Mutating an antibody Fv against a Pseudofrankia AraC/XylS-type protein

The target was an HTH araC/xylS-type domain-containing protein from Pseudofrankia: MRYLLSLRMQRARTLLRDQQTTVAATAAQVGYQSDVAFTAAFRRETGSTPGTYRRAAAPSRGGGGRSLAT

The starting Fv, with heavy and light chains each numbered sequentially, was: VH: EVKLVESGGGLGQPGGSLRLSCATSGFTFSDYDMNWARQPPGKALEWLGFIEAKKDNGTTEYSASVKGRFTISRDNSQGILYLQMNTLRAEDSATYYCARDDGGAIDYWGQGTSVTVSS VL: DVLMTQTPLSLPVSLGDQASISCRFSQSLLLDPDIVALEWYLQKSGQSPKLLIYKASNRASGVPDRFSGSGSGTDFTLKISRVEAEDLGVYYCFQYSLLPFTFGGGTKLEIK

In silico complex, binder last:
């Protein structure tokens, strides 16, 4: 079901932006029984892994002294 | 201070193997994604792959050029990143860099270790 | 795979000139409307790459404000408002929004 898959991936992105959630916990919350299956689906839909997405969504807080004067 | 030091480079034979290490200090290694990249002499940088932090279950991804031949692994207790290079080819000759990714940027690079694969 | 093109390959300048370097992609790097993993690096002769810009437009720690990054989706630009001698070297854009991650071919900033 492409509609259901889209809703799961949208919810997964929201959860990953929380920064406190593991990939495993996110997979379970959006209805996957396998981290591998979730990661494959997420990559197909977004072009990136769940961990990479969460990393890219992180606030600009760090980066080796990325406590930058803004 | 964050430091990354690659080692294990040298002369390899076609079809042979080498293992590179990246010793890290100055940060909690297990919290960070880590990357390998290389640069053949006089050529552009090439991303090779990454291994995700412990909380993301150490997921690995590779470029097409090395997938199936190279393996990235990490020892979170010792703070060491590894690159196992199998089935070496002449085109694998390059300077190899490890690099830290801290949640949105690859911010620190090692000095590099040179690998030469004789033809 | 995303096709990327970095231009120019060589950029001769006089000190004090403005410099502009471009990266273009065959598809959008946006993961969400506000999320893009696009970086700019400078590699001086004999050195490791150094991060200049992350997430398209944020300067890394210690990077002078004469460096600025901009762009959207498929087109990204690094500008140097007044080139200084320490700015010479090879510049790379790097995307890590879409696997596999890729570096641009490089732009050599050099004296005319």
């Amino acid at each position: 079901m492409r509609y259901l898959l889209s809703l799961r991936m949208q919810r997964a992105r929201t959860l990953l932006r929380d920064q406190q959630t593991t990939v495993a916990a996110t997979a379970a919350q959006v209805g996957y029984q396998s981290d591998v299956a979730f990661t494959a689906a997420f990559r197909r839909e977004t072009g990136s892994t769940p961990g990479t997405y969460r990393r890219a969504a992180a606030p600009s807080r760090g980066g080796g002294g990325r406590s930058l004067a803004t | 201070e964050v430091k990354l030091v690659e080692s294990g480079g040298g002369l390899g034979q076609p079809g042979g193997s080498l293992r590179l290490s990246c010793a890290t200090s100055g940060f909690t290694f297990s919290d960070y994604d880590m990357n390998w990249a290389r640069q053949p002499p006089g050529k552009a940088l090439e991303w090779l792959g990454f291994i995700e932090a412990k909380k993301d279950n150490g997921t690995t991804e590779y470029s097409a050029s090395v997938k199936g031949r190279f393996t990235i692994s990490r020892d979170n207790s010792q703070g060491i990143l590894y690159l196992q290079m199998n089935t070496l080819r002449a085109e694998d000759s390059a300077t190899y860099y490890c690099a830290r990714d801290d949640g949105g940027a690859i911010d620190y690079w090692g000095q590099g270790t040179s690998v030469t694969v004789s033809s | 795979d995303v096709l990327m093109t970095q231009t120019p390959l060589s950029l001769p300048v006089s000190l004090g000139d403005q410099a502009s370097i471009s990266c273009r992609f065959s598809q959008s790097l946006l993961l969400d409307p506000d999320i893009v993993a696009l970086e700019w690096y400078l590699q001086k002769s004999g050195q490791s790459p150094k991060l200049l810009i992350y997430k398209a437009s944020n300067r890394a720690s210690g990077v002078p404000d004469r460096f600025s990054g901009s762009g959207s989706g498929t087109d990204f630009t690094l500008k140097i408002s007044r080139v200084e001698a320490e700015d010479l070297g090879v510049y790379y854009c790097f995307q890590y929004s879409l696997l596999p991650f890729t570096f641009g071919g490089g732009t050599k900033l050099e004296i005319k």

All structures and binding effects here were computed, and none was tested experimentally.

The first step mutated heavy aspartate 33 to glutamate, and predicted binding was indistinguishable from that of the starting template. In CDR-H1, Asp33 had formed a salt bridge with target Arg55, and the longer glutamate reached Arg54 as well. However, heavy Glu52 lost its hold on target Gly51 and Thr52, which may have offset the gain. The aspartate stayed.

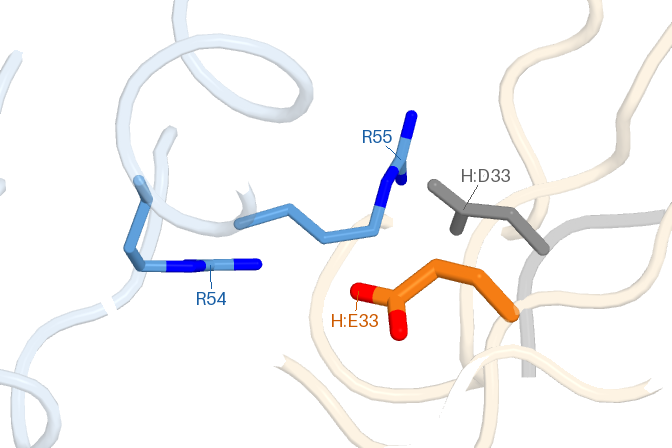
Heavy aspartate 33 to glutamate near target Arg54 and Arg55, with the old side chain gray, the new one orange and target residues blue. Throughout, dashed lines are the polar contacts of just the one model drawn; a bond that most other predictions lack is treated as absent in the text.

Light alanine 60 to serine, in CDR-L2, was predicted to be neutral for binding. Alanine had no lasting target contact, and serine only grazed target Gly62 to Gly64, a loop with little to grip. The template was unchanged.

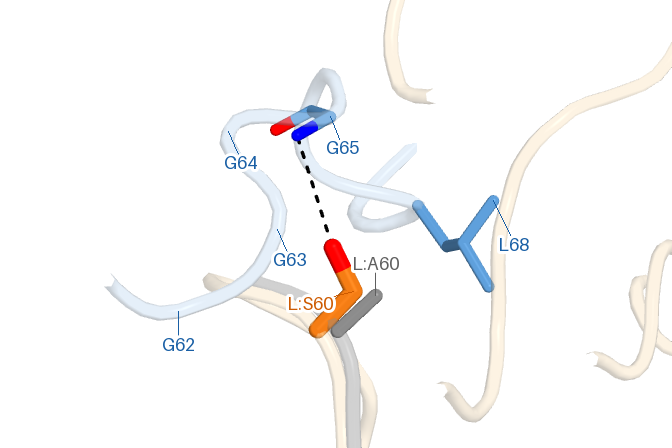
Light alanine 60 to serine beside target Gly62 to Gly65 and Leu68.

The model suggested that heavy glycine 103 to serine left affinity higher than before. Both residues only brushed target Arg55 and Ala58 from CDR-H3. Elsewhere, heavy Glu52 traded contacts with target Thr49, Gly51 and Thr52 for a salt bridge to Arg55, while heavy Asp56 and light Tyr54 gained hydrogen bonds to the target backbone. Serine may have helped indirectly by restricting the loop. This variant became the template.

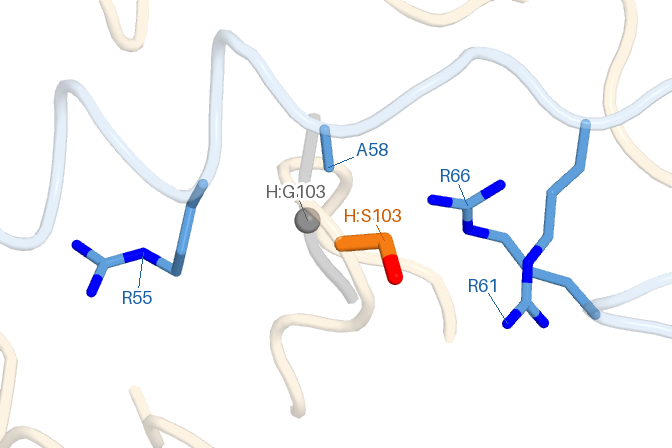
Heavy glycine 103 to serine with target Arg55, Ala58, Arg61 and Arg66.

Next door, heavy aspartate 102 to isoleucine gave inferior predicted binding and was dropped. Aspartate had lain at the edge of target Arg61 and Arg66, whereas isoleucine made no stable contact. Even a loosely placed negative charge probably suited these arginines better than a hydrocarbon did.

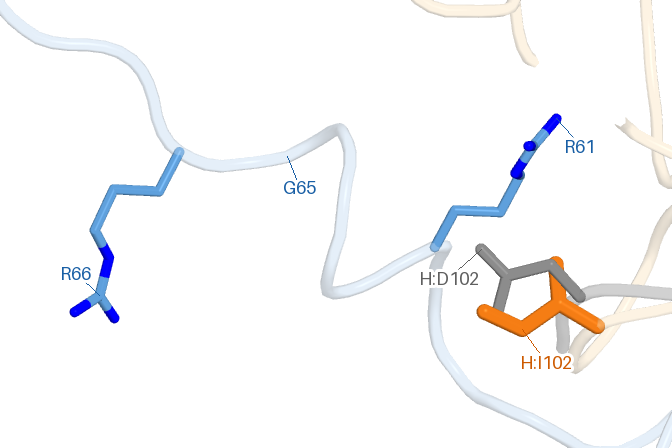
Heavy aspartate 102 to isoleucine with target Arg61, Gly65 and Arg66.

Light aspartate 34 to glycine was predicted to be highly beneficial. It removed a CDR-L1 salt bridge to target Arg17 and made no replacement contact, although light Lys55 gained a hydrogen bond to the backbone of target Arg55. The contacts did not readily explain so large a gain. Glycine may have allowed a more comfortable loop shape, with light Asp32 still available to pair with Arg17. The mutation entered the template.

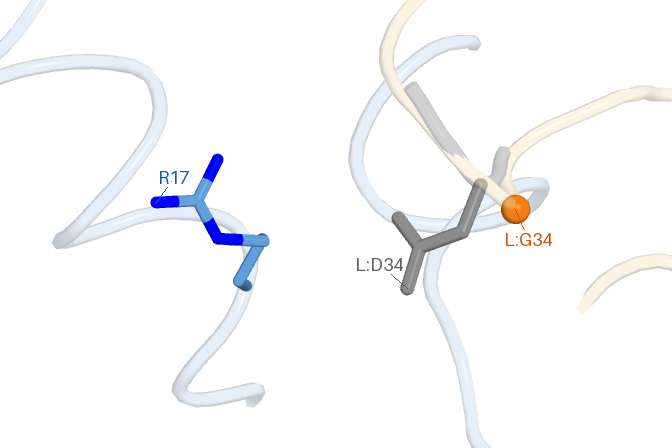
Light aspartate 34 to glycine beside target Arg17.

Heavy lysine 55 to arginine raised modeled affinity and was also carried forward. In CDR-H2, lysine had rested against target Thr22, near the like charge of target Arg54. Arginine remained close to that charge, but packed against Arg54 and hydrogen-bonded to the backbone of target Gln19. Its long reach and flat guanidinium group plausibly allowed both interactions.

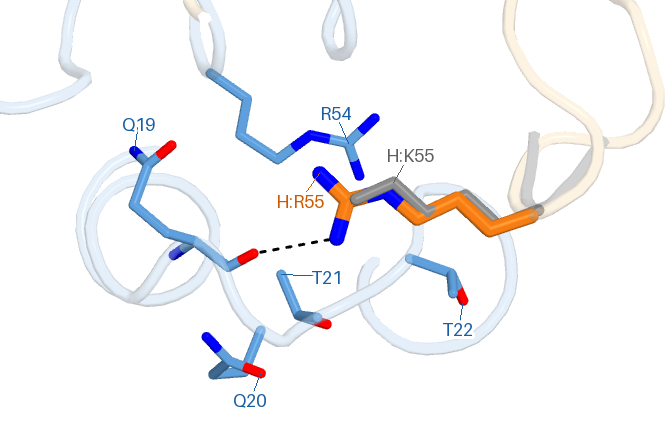
Heavy lysine 55 to arginine with target Gln19 to Thr22 and Arg54.

Set against this template, heavy aspartate 101 to glutamine was far inferior in predicted binding and was discarded. The CDR-H3 aspartate had packed against target Arg55 and formed a salt bridge with it, while neutral glutamine kept no regular contact. Heavy Asp56 picked up a bridge to that arginine but apparently could not compensate.

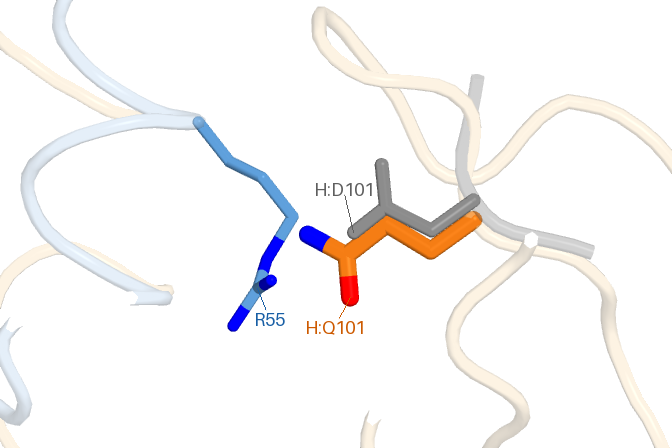
Heavy aspartate 101 to glutamine beside target Arg55.

Heavy aspartate 56 to tyrosine was predicted to be strongly detrimental, so the template stood. From CDR-H2, aspartate had bridged to target Arg54, packed against Val23 and hydrogen-bonded to the Val23 backbone. Tyrosine merely leaned on target Thr22 and Arg54, and neighboring heavy Arg55 lost its bond to target Gln19. The ring seemed a poor substitute for a compact carboxylate.

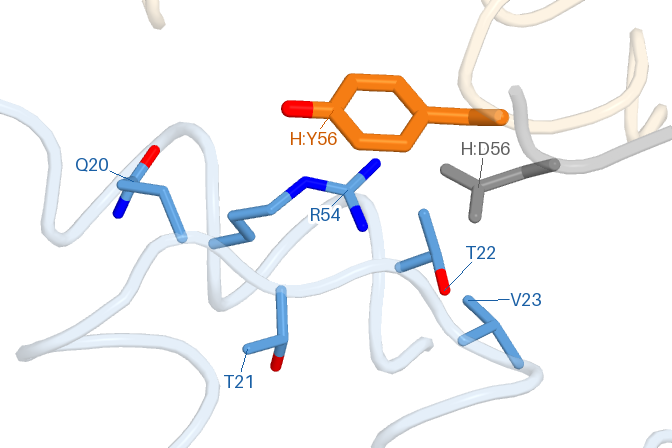
Heavy aspartate 56 to tyrosine with target Gln20 to Val23 and Arg54.

The model put affinity much lower after light leucine 99 to valine, which was not kept. In CDR-L3, leucine had packed against target Arg43 and shared a backbone hydrogen bond with Gly47. Valine only skimmed target Thr52, the Fv shifted, and heavy Glu61 lost its salt bridge to target Arg43. The shorter, beta-branched side chain probably failed to anchor this edge of the interface.

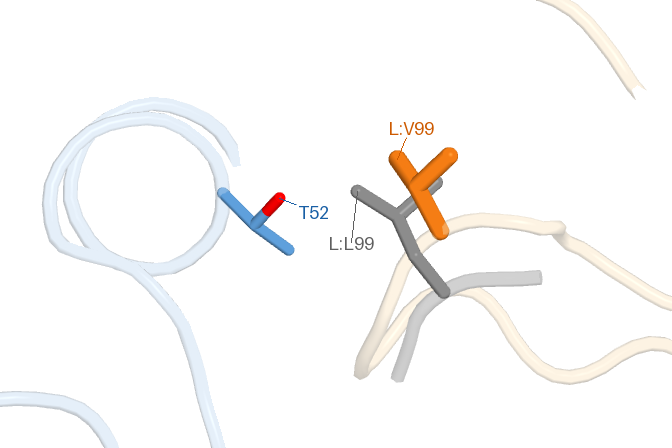
Light leucine 99 to valine near target Thr52, with the old binder laid onto the new pose.

Light valine 36 to threonine likewise gave far inferior predicted binding and was set aside. This CDR-L1 valine had only just reached target Ala56, and threonine had no consistent contact. Light Leu31 also lost its packing on target Ser48, and heavy Glu52 its bridge to target Arg55. Direct contact explained little, so the added hydroxyl may have unsettled the loop.

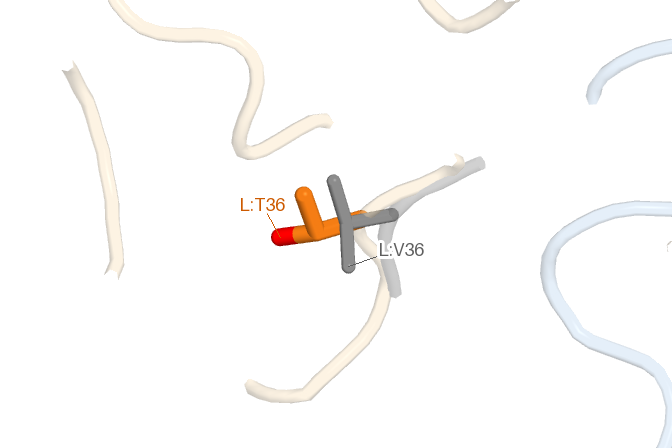
Light valine 36 to threonine, with no target residue close enough to draw.

Light tyrosine 96 to proline, in CDR-L3, was predicted to harm binding severely and was rejected. Both residues made only glancing contact with target Thr52, but heavy Asp101 stopped packing on target Arg55 and light Leu31 on target Ser48. Losing the ring or constraining the backbone could have disturbed the surrounding loops.

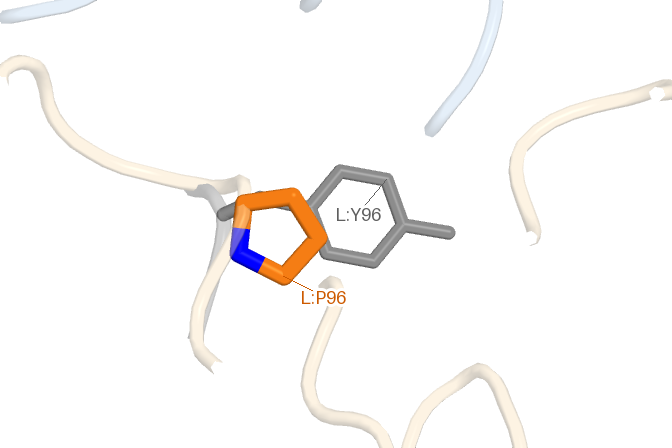
Light tyrosine 96 to proline, with no target residue close enough to draw.

Light leucine 31 to alanine left modeled affinity far below the template's and was not adopted. Leucine had packed from CDR-L1 against target Ser48 and Tyr53. With alanine, the Fv could not be placed reliably on the target, suggesting that this hydrophobic contact helped seat it.

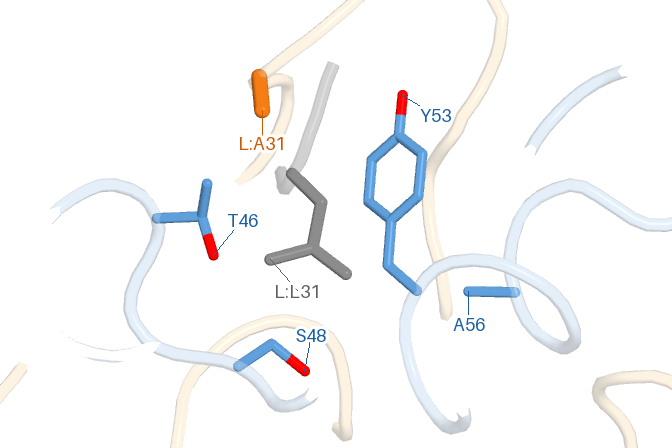
Light leucine 31 to alanine with target Thr46, Ser48, Tyr53 and Ala56.

Heavy arginine 55 to histidine was far inferior to the template in predicted binding, and arginine stayed. Histidine hydrogen-bonded to target Arg54 and avoided the charge repulsion, but gave up the packing there and the bond to target Gln19. Since lysine and arginine both fared better, reach seemed to matter more than avoiding like charges.

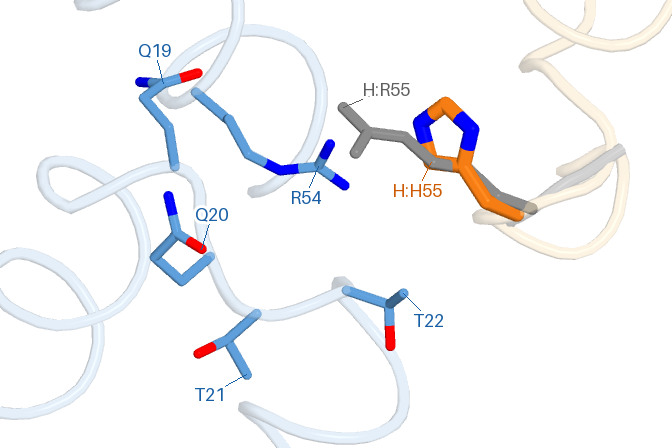
Heavy arginine 55 to histidine with target Gln19 to Thr22 and Arg54.

Light leucine 31 to tryptophan was predicted to be very detrimental and was discarded. Tryptophan kept the contacts with target Ser48 and Tyr53, added Thr52 and Ala56, and both packed on Thr46 and hydrogen-bonded to its backbone. Yet the Fv moved, and light Lys55 lost its bond to the backbone of target Arg55. Taken with alanine, this suggested a site sized for leucine.

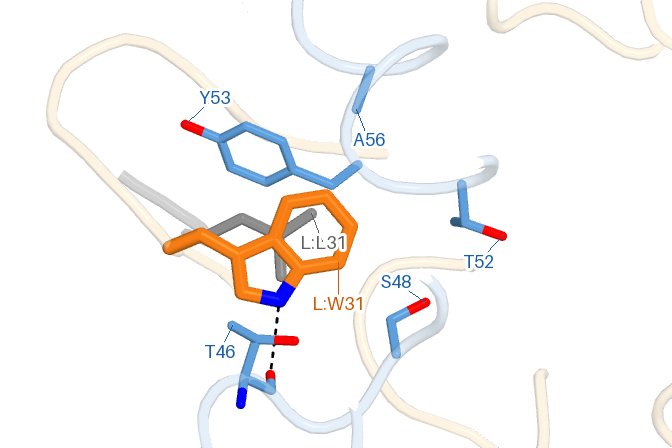
Light leucine 31 to tryptophan with target Thr46, Ser48, Thr52, Tyr53 and Ala56.

The model suggested that heavy aspartate 56 to glutamate lowered affinity sharply, and the template was retained. Glutamate preserved the interactions with target Val23 and Arg54 and added packing on Thr22, so its own contacts did not explain the drop. Heavy Asp101 lost its packing on target Arg55, and light Lys55 its bond to that residue's backbone. As perhaps with tyrosine, a larger side chain may have strained the fit.

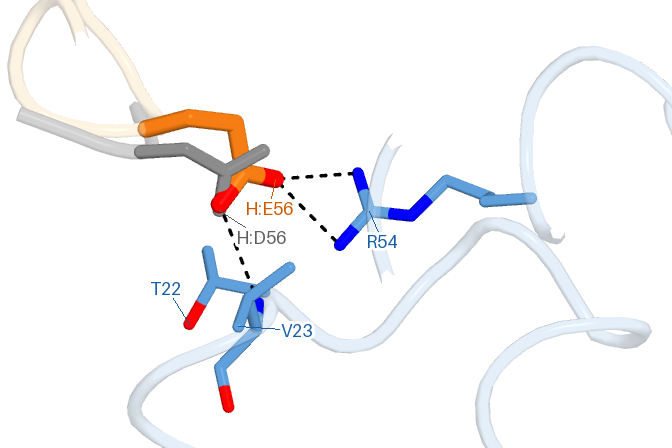
Heavy aspartate 56 to glutamate with target Thr22, Val23 and Arg54.

The best design combined heavy glycine 103 to serine, light aspartate 34 to glycine and heavy lysine 55 to arginine. It was predicted to bind far better than the starting Fv, with moderate confidence in the modeled interface.

Its sequence was: VH: EVKLVESGGGLGQPGGSLRLSCATSGFTFSDYDMNWARQPPGKALEWLGFIEAKRDNGTTEYSASVKGRFTISRDNSQGILYLQMNTLRAEDSATYYCARDDSGAIDYWGQGTSVTVSS VL: DVLMTQTPLSLPVSLGDQASISCRFSQSLLLDPGIVALEWYLQKSGQSPKLLIYKASNRASGVPDRFSGSGSGTDFTLKISRVEAEDLGVYYCFQYSLLPFTFGGGTKLEIK

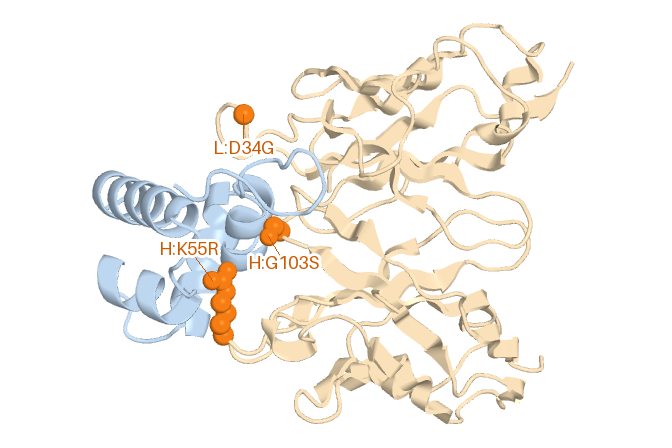
The final complex, with the target pale blue, the binder pale orange and side chains that differ from the start as orange spheres.

Overall, the predictions favored well-placed acids facing the target's arginines. Heavy Asp33, Glu52 and Asp101 surrounded target Arg55, heavy Asp56 met Arg54, heavy Glu61 met Arg43, and light Asp32 paired with Arg13 and Arg17. In the final model, heavy Asp102 and Ser103 also engaged target Arg61. The exceptions to this acidic pattern were light 34, where glycine was preferred, and heavy 55, where arginine reached the target backbone.

The predictions also favored medium-sized hydrophobic side chains, with light Leu31 and Ile35 against target Tyr53 and light Leu99 against target Arg43, supported by light Val36 and Tyr96. They argued against removing the charge at heavy 101 or 102, enlarging heavy 56, shortening heavy 55 or light 99, and making light 31 much smaller or larger. Extra contacts at the mutated residue did not reliably improve predicted binding when others were lost elsewhere.